# Pairing a minibinder with an exposed strand of TtuA

This site on TtuA, an HTH-type transcriptional regulator from Pseudomonadota, poses a problem of mixed chemistry. An exposed strand offers backbone hydrogen bonds, a neighbouring helix presents both hydrophobic and basic side chains, and the surrounding loops carry several acids. A binder has to cover the nonpolar surface without stranding polar groups away from water.

Target sequence: MDIINDINLRLLQTFLVVASEGSFRMAGEKLSRAHSAISIQIRQLEEQLQVKLFERTTRSVKLTEEGAKLQESLRKAHFEIQHGLREIREAADLKRGQLSLASSSHVASVHLPSILTEFVSQFPEVAVTIRELTSTDLYAALRMQEVDFAIGPHGTDQAFEFIPILVEPLHAVVHPRFLNPSKDTVTWREIAGFPILLPAPQTAMRRIVDKVLNDVGVESPNRYQFIHAETIIAMAEAGLGIAVQPGTRLAKHPTTTARVMTLTDPHIRRAMSLIRLKNRVLSPTARYLADKIVAEVRRVTGYSPEEDFIVS

Starting minibinder, 65 residues: MRVYLDKDGDLVIELDEAYQIYIADTSDGNYKIWFVLDDDSGKFISVIIPRELRKKIKRIKIRRR

Predicted starting complex, target first:
Amino acid sequence: MDIINDINLRLLQTFLVVASEGSFRMAGEKLSRAHSAISIQIRQLEEQLQVKLFERTTRSVKLTEEGAKLQESLRKAHFEIQHGLREIREAADLKRGQLSLASSSHVASVHLPSILTEFVSQFPEVAVTIRELTSTDLYAALRMQEVDFAIGPHGTDQAFEFIPILVEPLHAVVHPRFLNPSKDTVTWREIAGFPILLPAPQTAMRRIVDKVLNDVGVESPNRYQFIHAETIIAMAEAGLGIAVQPGTRLAKHPTTTARVMTLTDPHIRRAMSLIRLKNRVLSPTARYLADKIVAEVRRVTGYSPEEDFIVS
Amino acid sequence: MRVYLDKDGDLVIELDEAYQIYIADTSDGNYKIWFVLDDDSGKFISVIIPRELRKKIKRIKIRRR
């Protein structure tokens, strides 16, 4: 029995809007329907499915376990339909379309601006959505099919295809009040004697930084922590301490005297890739941008999959 | 985790799921590779590739088990 022939698609749409808005009233406003009509449609859907999709409490709209599973499935189905429609439209005219991508903050700030500026100038009618996300949220966005592709840490999850594009070195952002050498490198031992600006304790980068500092055997006089990379960089520029960040570039500003220096002894790099769902064909527009990102980032950084040690 | 040399002279590292990979050239000439196993907690394991083995391998392949 084909369940989709038995279910009114309008009821599924109403469900998605209620789940997204978190309010029957707001869903009614968005759909131009009375609150009572929304409630009736949700009850009709629950009766057809023989399950409850929302908790029966009166204070807030909360999905049941079954409701959350349905929302996840419907988001994926919606994305597939949109993807198919985009493929048809873009096969006729590559210059019109839409695409979405997720990126880590460092790639988005360092590598994407020039690539996206050129792309938008070449395809001004293409709608581009860019989401800056953490590693965890980036993988989740791909699984939920909320983005066409992503740029982030290289991993081994078999649901994805990973196309390596760079190994991103850790840098120190150093105000000259702490160190002002003529060369562009600094050792972990050299920075360990000064206040160090660290990421949050529960991140992989923080744990690796802590391990390295412990191994060099020098206790920093102060260790400050921040959640956001932008804050860490701003505090380093102000001279609060030395920041450790991947792939950092400072904006040119008349008062900026801090330097980005490569950390050595050890020289630590993070593997980064363009990431997409395996066995999924990108639309022509998304494929064009993805190929451009891979080619340009590899060219600028000098990454070679045949000579670098990450081959997947 | 499995670690071995294949017939092409590549060092193969097979592991369960990893979310991030960091690579370090240490001052003693060894490679150290951290595999992040849980992105939320930052839990990791590491592999140390001694200098002597590093000189003999062509490249490093990382695979899901």

All structures and effects on binding described here come from a computational model's assessment of the interface, and none is measured.

In the starting design, the binder's third strand pairs with the target's backbone at His267, Arg269 and Ala271. Its fourth and fifth strands face the target helix bearing Arg207 and Ile208, while its sixth reaches the target's C-terminal tail. Each variant makes one edit to the baseline, meaning the best design up to that point.

## The paired strand

Tyr22Glu replaces a ring in the binder's third strand that lies against target Ile208, Ile268 and Arg270. The edit is predicted to be strongly deleterious and is dropped. The model cannot place this variant reliably, so its new contacts are unknown. A likely explanation is that glutamate, despite the nearby arginine, removes a broad packing surface and puts a charge beside two isoleucines.

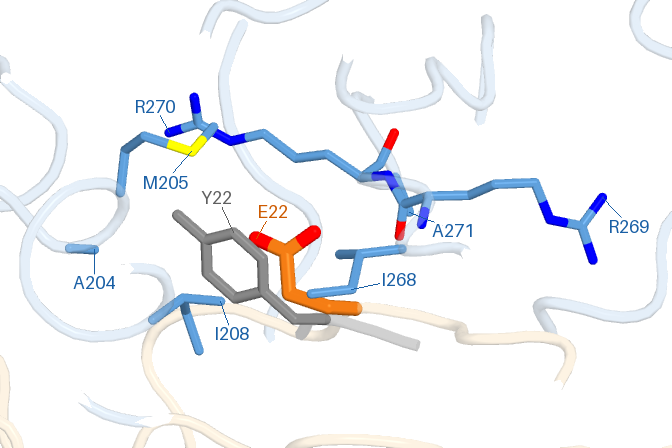
Tyr22Glu, with the old side chain in gray, the new one in orange and target residues, including Ile208, Ile268 and Arg270, in blue. Only one of the repeated predictions is pictured each time, with dashes for its possible hydrogen bonds; the text counts only contacts that most of the models share.

Farther along the strand, Thr26Ile changes a residue that only grazes target Pro266. It is predicted to be neutral, and threonine stays. Isoleucine does settle against the proline, but this small nonpolar contact apparently adds little.

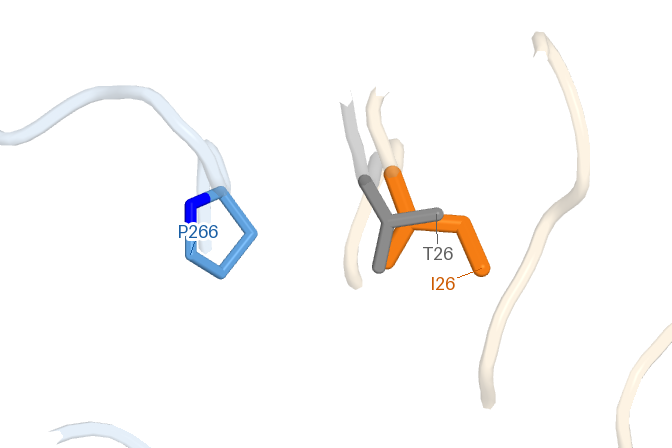
Thr26Ile beside target Pro266.

## The flanks of the strand pair

Tyr31Arg alters the binder's fourth strand, where tyrosine makes marginal contact with target Arg269 and Phe309. This edit is predicted to be beneficial, and the variant becomes the baseline. Arginine forms a salt bridge with target Asp308 and a hydrogen bond to its backbone, which plausibly outweigh the approach to the positive target Arg269. Contacts also appear between binder Ile21 and target His154, binder Thr26 and target Pro266, and the backbone of binder Ser27 and target Asp265, so the benefit may be spread along the interface.

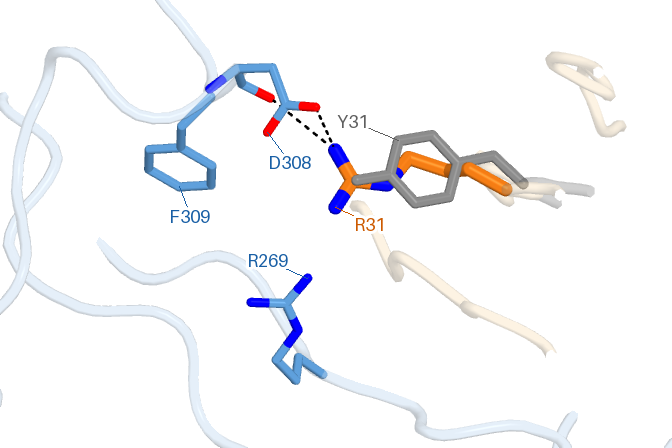
Tyr31Arg with target Arg269, Asp308 and Phe309.

Ser27Asn edits a binder loop residue that hydrogen-bonds to target Asp265 through both backbone and side chain. The exchange is predicted to be harmless, with no gain to carry forward. Asparagine keeps the backbone bond and rests against the aspartate, suggesting that the serine hydroxyl is replaceable.

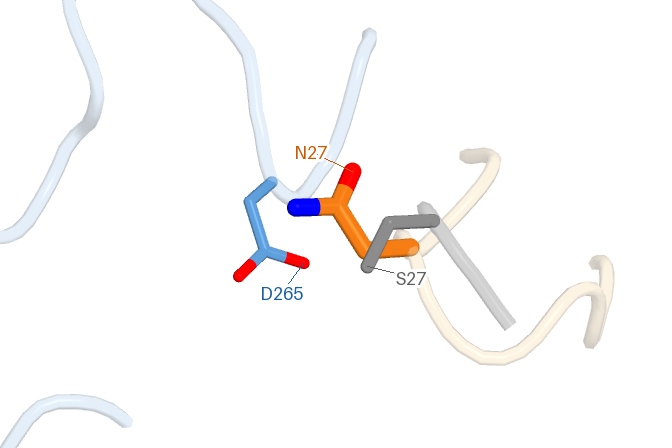
Ser27Asn next to target Asp265.

Ala24Tyr puts a large ring on the binder's third strand, where alanine lightly brushes target Pro266, His267 and Ile268. It is predicted to be harmful, so the baseline keeps alanine. Tyrosine meets target Pro266 and Ile268 and hydrogen-bonds to target Asp215. However, binder Trp34 trades target Ile268 for Lys211, binder Thr26 leaves target Pro266, and the backbone of binder Ser27 loses target Asp265. The ring seems to gain its contacts at its neighbours' expense.

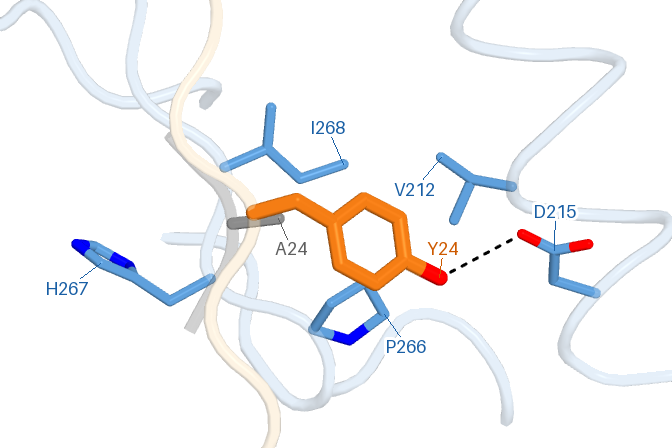
Ala24Tyr among target Val212, Asp215, Pro266, His267 and Ile268.

## The fourth strand and the helix-facing loop

Ser41Asp adds an acid at a binder loop position whose backbone hydrogen-bonds to target Arg207. The effect is predicted to be neutral, and the edit is not kept. Aspartate has only a glancing contact with the arginine, with neither the earlier bond nor a salt bridge, while binder Arg31 and Ile60 gain packing against target Phe309. Placing opposite charges near each other does not ensure that they pair.

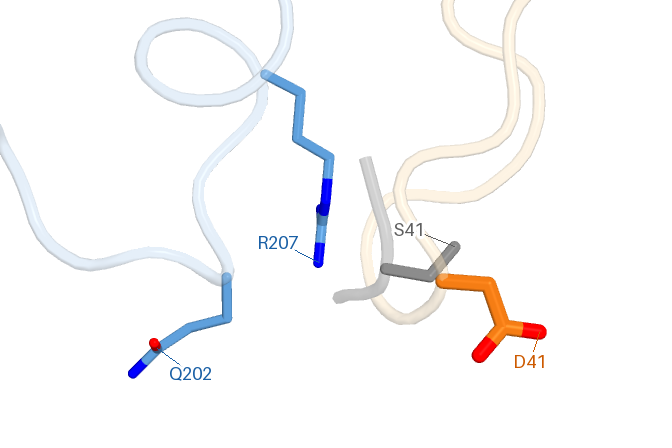
Ser41Asp with target Gln202 and Arg207.

Arg31Val removes the binder side chain that bonds to target Asp308 and sits near target Arg269. This is predicted to be deleterious, and arginine remains. Valine and binder Ile60 both contact target Phe309, but the Asp308 bonds disappear, as do the packing of binder Thr26 and the backbone bond of binder Ser27. Since arginine outperforms both tyrosine and valine, a long, positive side chain appears to suit this position better than a largely nonpolar one.

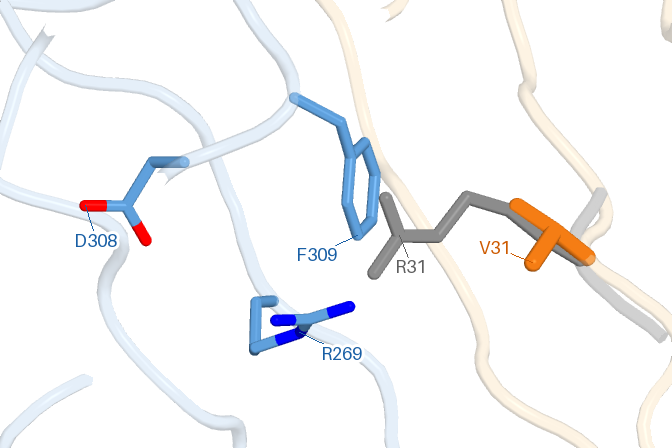
Arg31Val with target Arg269, Asp308 and Phe309.

Back in the binder's loop, Asp40Asn takes the charge off a residue that skims target Thr136 and Gln202. The edit is predicted to be neutral, leaving the baseline unchanged. Asparagine retains only faint contact with Gln202, so the position is probably too peripheral for its charge to matter.

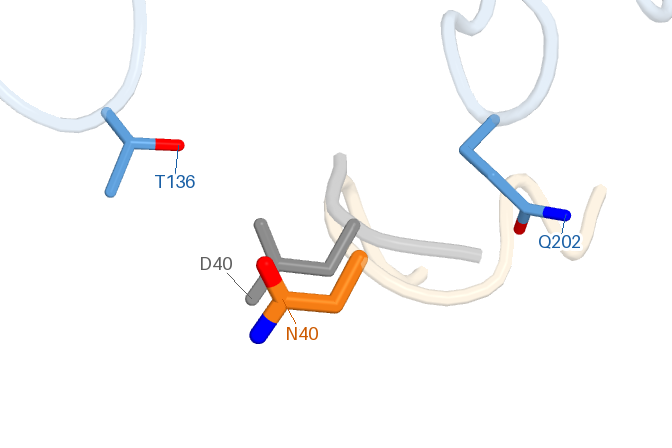
Asp40Asn near target Thr136 and Gln202.

Leu37Lys changes a binder loop residue that has no consistent contact with the target. It is predicted to be helpful and joins the baseline. The new hydrogen bond to target Arg207 comes from the lysine's backbone, which suggests an indirect effect on how the loop sits.

Another part of the interface also shifts. Binder Glu17 no longer lies close to the like-charged target Asp157, and backbone bonding to target Thr156 passes from binder Ala18 to Tyr19. Binder Leu15 and Ala18 now rest on target Thr156 and Asp157, respectively. Any of these changes could contribute.

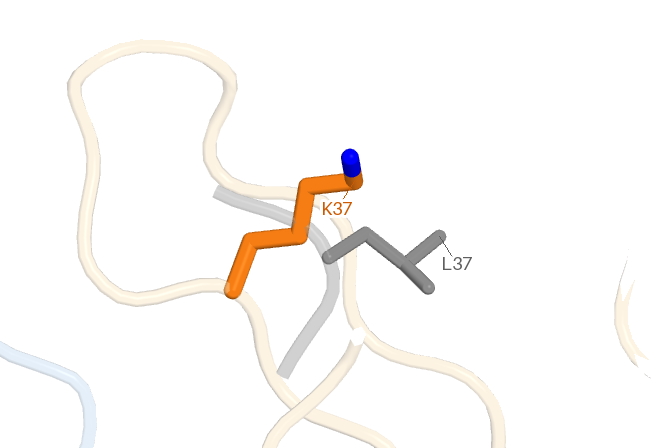
Leu37Lys, with no target residue near enough to be drawn.

## The ends of the third and sixth strands

Asp25Glu lengthens a binder residue that pairs with the backbone of target His267 and forms a salt bridge with target Arg269. The extra length is predicted to be harmless but brings no advantage, so aspartate stays. Both interactions survive. Binder Ile21 gains contacts with target His154 and Gly155, and binder Ile23 with target Arg269, while binder Tyr22 loses target Ala204. Either acid seems able to do the job.

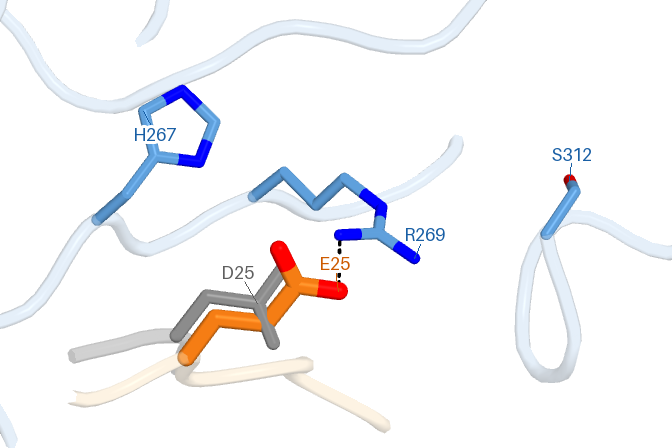
Asp25Glu with target His267, Arg269 and Ser312.

Near the binder's C-terminus, Arg64Pro replaces a sixth-strand residue that lies against target Gln158 and hydrogen-bonds to it through the backbone. Proline is predicted to be beneficial here and is carried forward. It keeps the packing and loses the hydrogen bond, while binder Ile23 gains contact with target Ile310. These contacts do not clearly explain the result. Proline often disrupts a strand, but so close to the chain end it may usefully restrict motion.

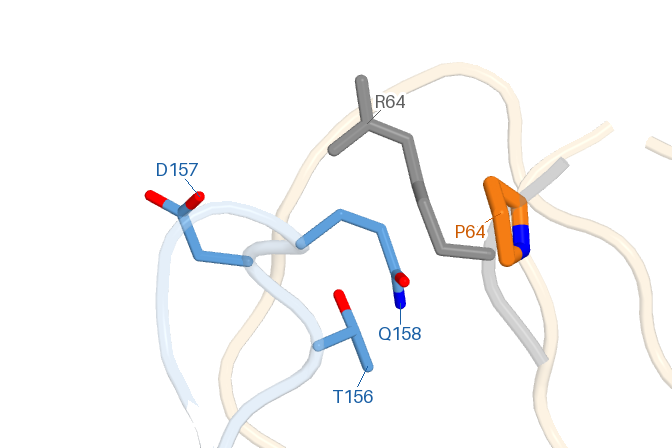
Arg64Pro beside target Thr156, Asp157 and Gln158.

## Between the target's strand and helix

Ala24Ser adds just a hydroxyl to the binder alanine that sits lightly against target Pro266, His267 and Ile268. The edit is predicted to be deleterious and is discarded. Serine packs against Pro266 and Ile268, and binder Tyr22 gains target Met205. Meanwhile binder Thr26, Trp34 and Phe44 lose their packing with target Pro266, Ile268 and Arg207, respectively. Even a small polar addition appears to disturb the fit.

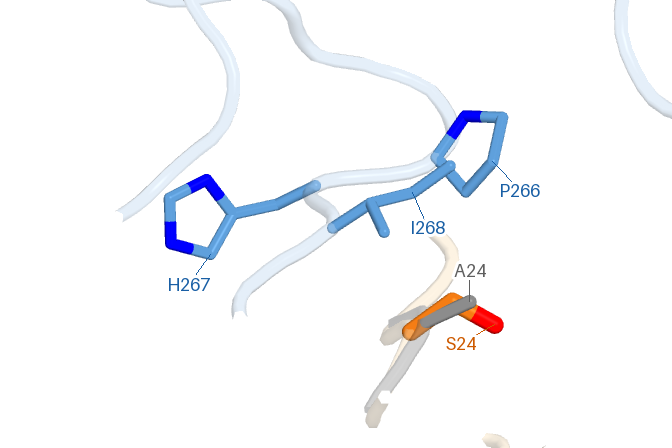
Ala24Ser with target Pro266, His267 and Ile268.

On the binder's fifth strand, Phe44Met replaces a ring that covers target Arg207, Ile208 and Lys211. It is predicted to be neutral, and the baseline retains phenylalanine. Methionine reaches Arg207 and Lys211 but not Ile208, and binder Asp39 loses a backbone bond to target Gln202. A flexible nonpolar chain may be enough to cover the hydrocarbon stems of the two basic residues.

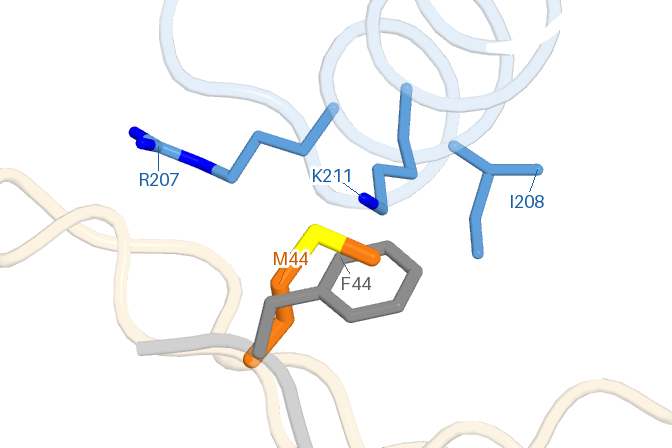
Phe44Met against target Arg207, Ile208 and Lys211.

Ala24Gln puts a longer amide side chain in place of the binder methyl group bordering target Pro266, His267 and Ile268. It is predicted to be severely harmful, and alanine stays. Glutamine contacts Pro266 and Ile268, and binder Gln20 gains target Ala204. However, binder Tyr22 loses its hydrogen bond to target Arg270, binder Thr26 its packing with target Pro266, and binder Ser27 its backbone bond to target Asp265.

All three replacements for alanine are larger and carry a polar group, and all cost the Thr26 contact. This suggests a confined, nonpolar site, although size alone cannot explain why glutamine fares worse than tyrosine.

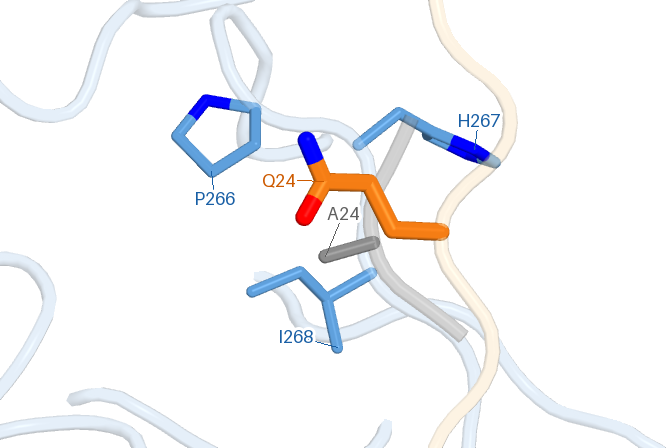
Ala24Gln with target Pro266, His267 and Ile268.

## The whole interface

The best design combines Tyr31Arg, Leu37Lys and Arg64Pro. Together they are predicted to be strongly beneficial relative to the start, and the interface is modelled with confidence.

Final sequence: MRVYLDKDGDLVIELDEAYQIYIADTSDGNRKIWFVKDDDSGKFISVIIPRELRKKIKRIKIRPR

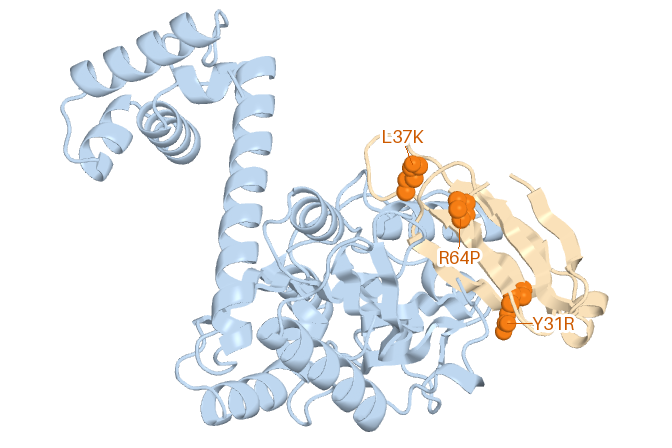
The final complex, with the target in pale blue, the binder in pale orange and the side chains that differ from the start as orange spheres.

The predictions favor a binder that pairs with the target's exposed strand, here through the backbones of binder Ile23 and Asp25, and covers the hydrophobic surfaces on either side. Binder Tyr22 and Trp34 cover target Ile208 and Ile268, while binder Ile21, Ile23, Ile60 and Ile62 gather around target Ile310. Of these packing residues only Tyr22 is tested by an edit, so the case for the others rests on modelled contacts.

On the binder, the preferred side chains are tyrosine at 22, alanine at 24 and arginine at 31. The arginine's salt bridge to target Asp308 does not persist in the final model, so the reason for that preference is uncertain. Lysine at 37 and proline at 64 are also favored, perhaps through backbone shape. Either acid serves at 25, and phenylalanine or methionine at 44, while positions 26, 27, 40 and 41 tolerate the replacements tried.

The predictions argue against an acid at binder position 22, a return to nonpolar packing at 31, and larger or more polar side chains at 24, where new local contacts come with losses along the rest of the interface.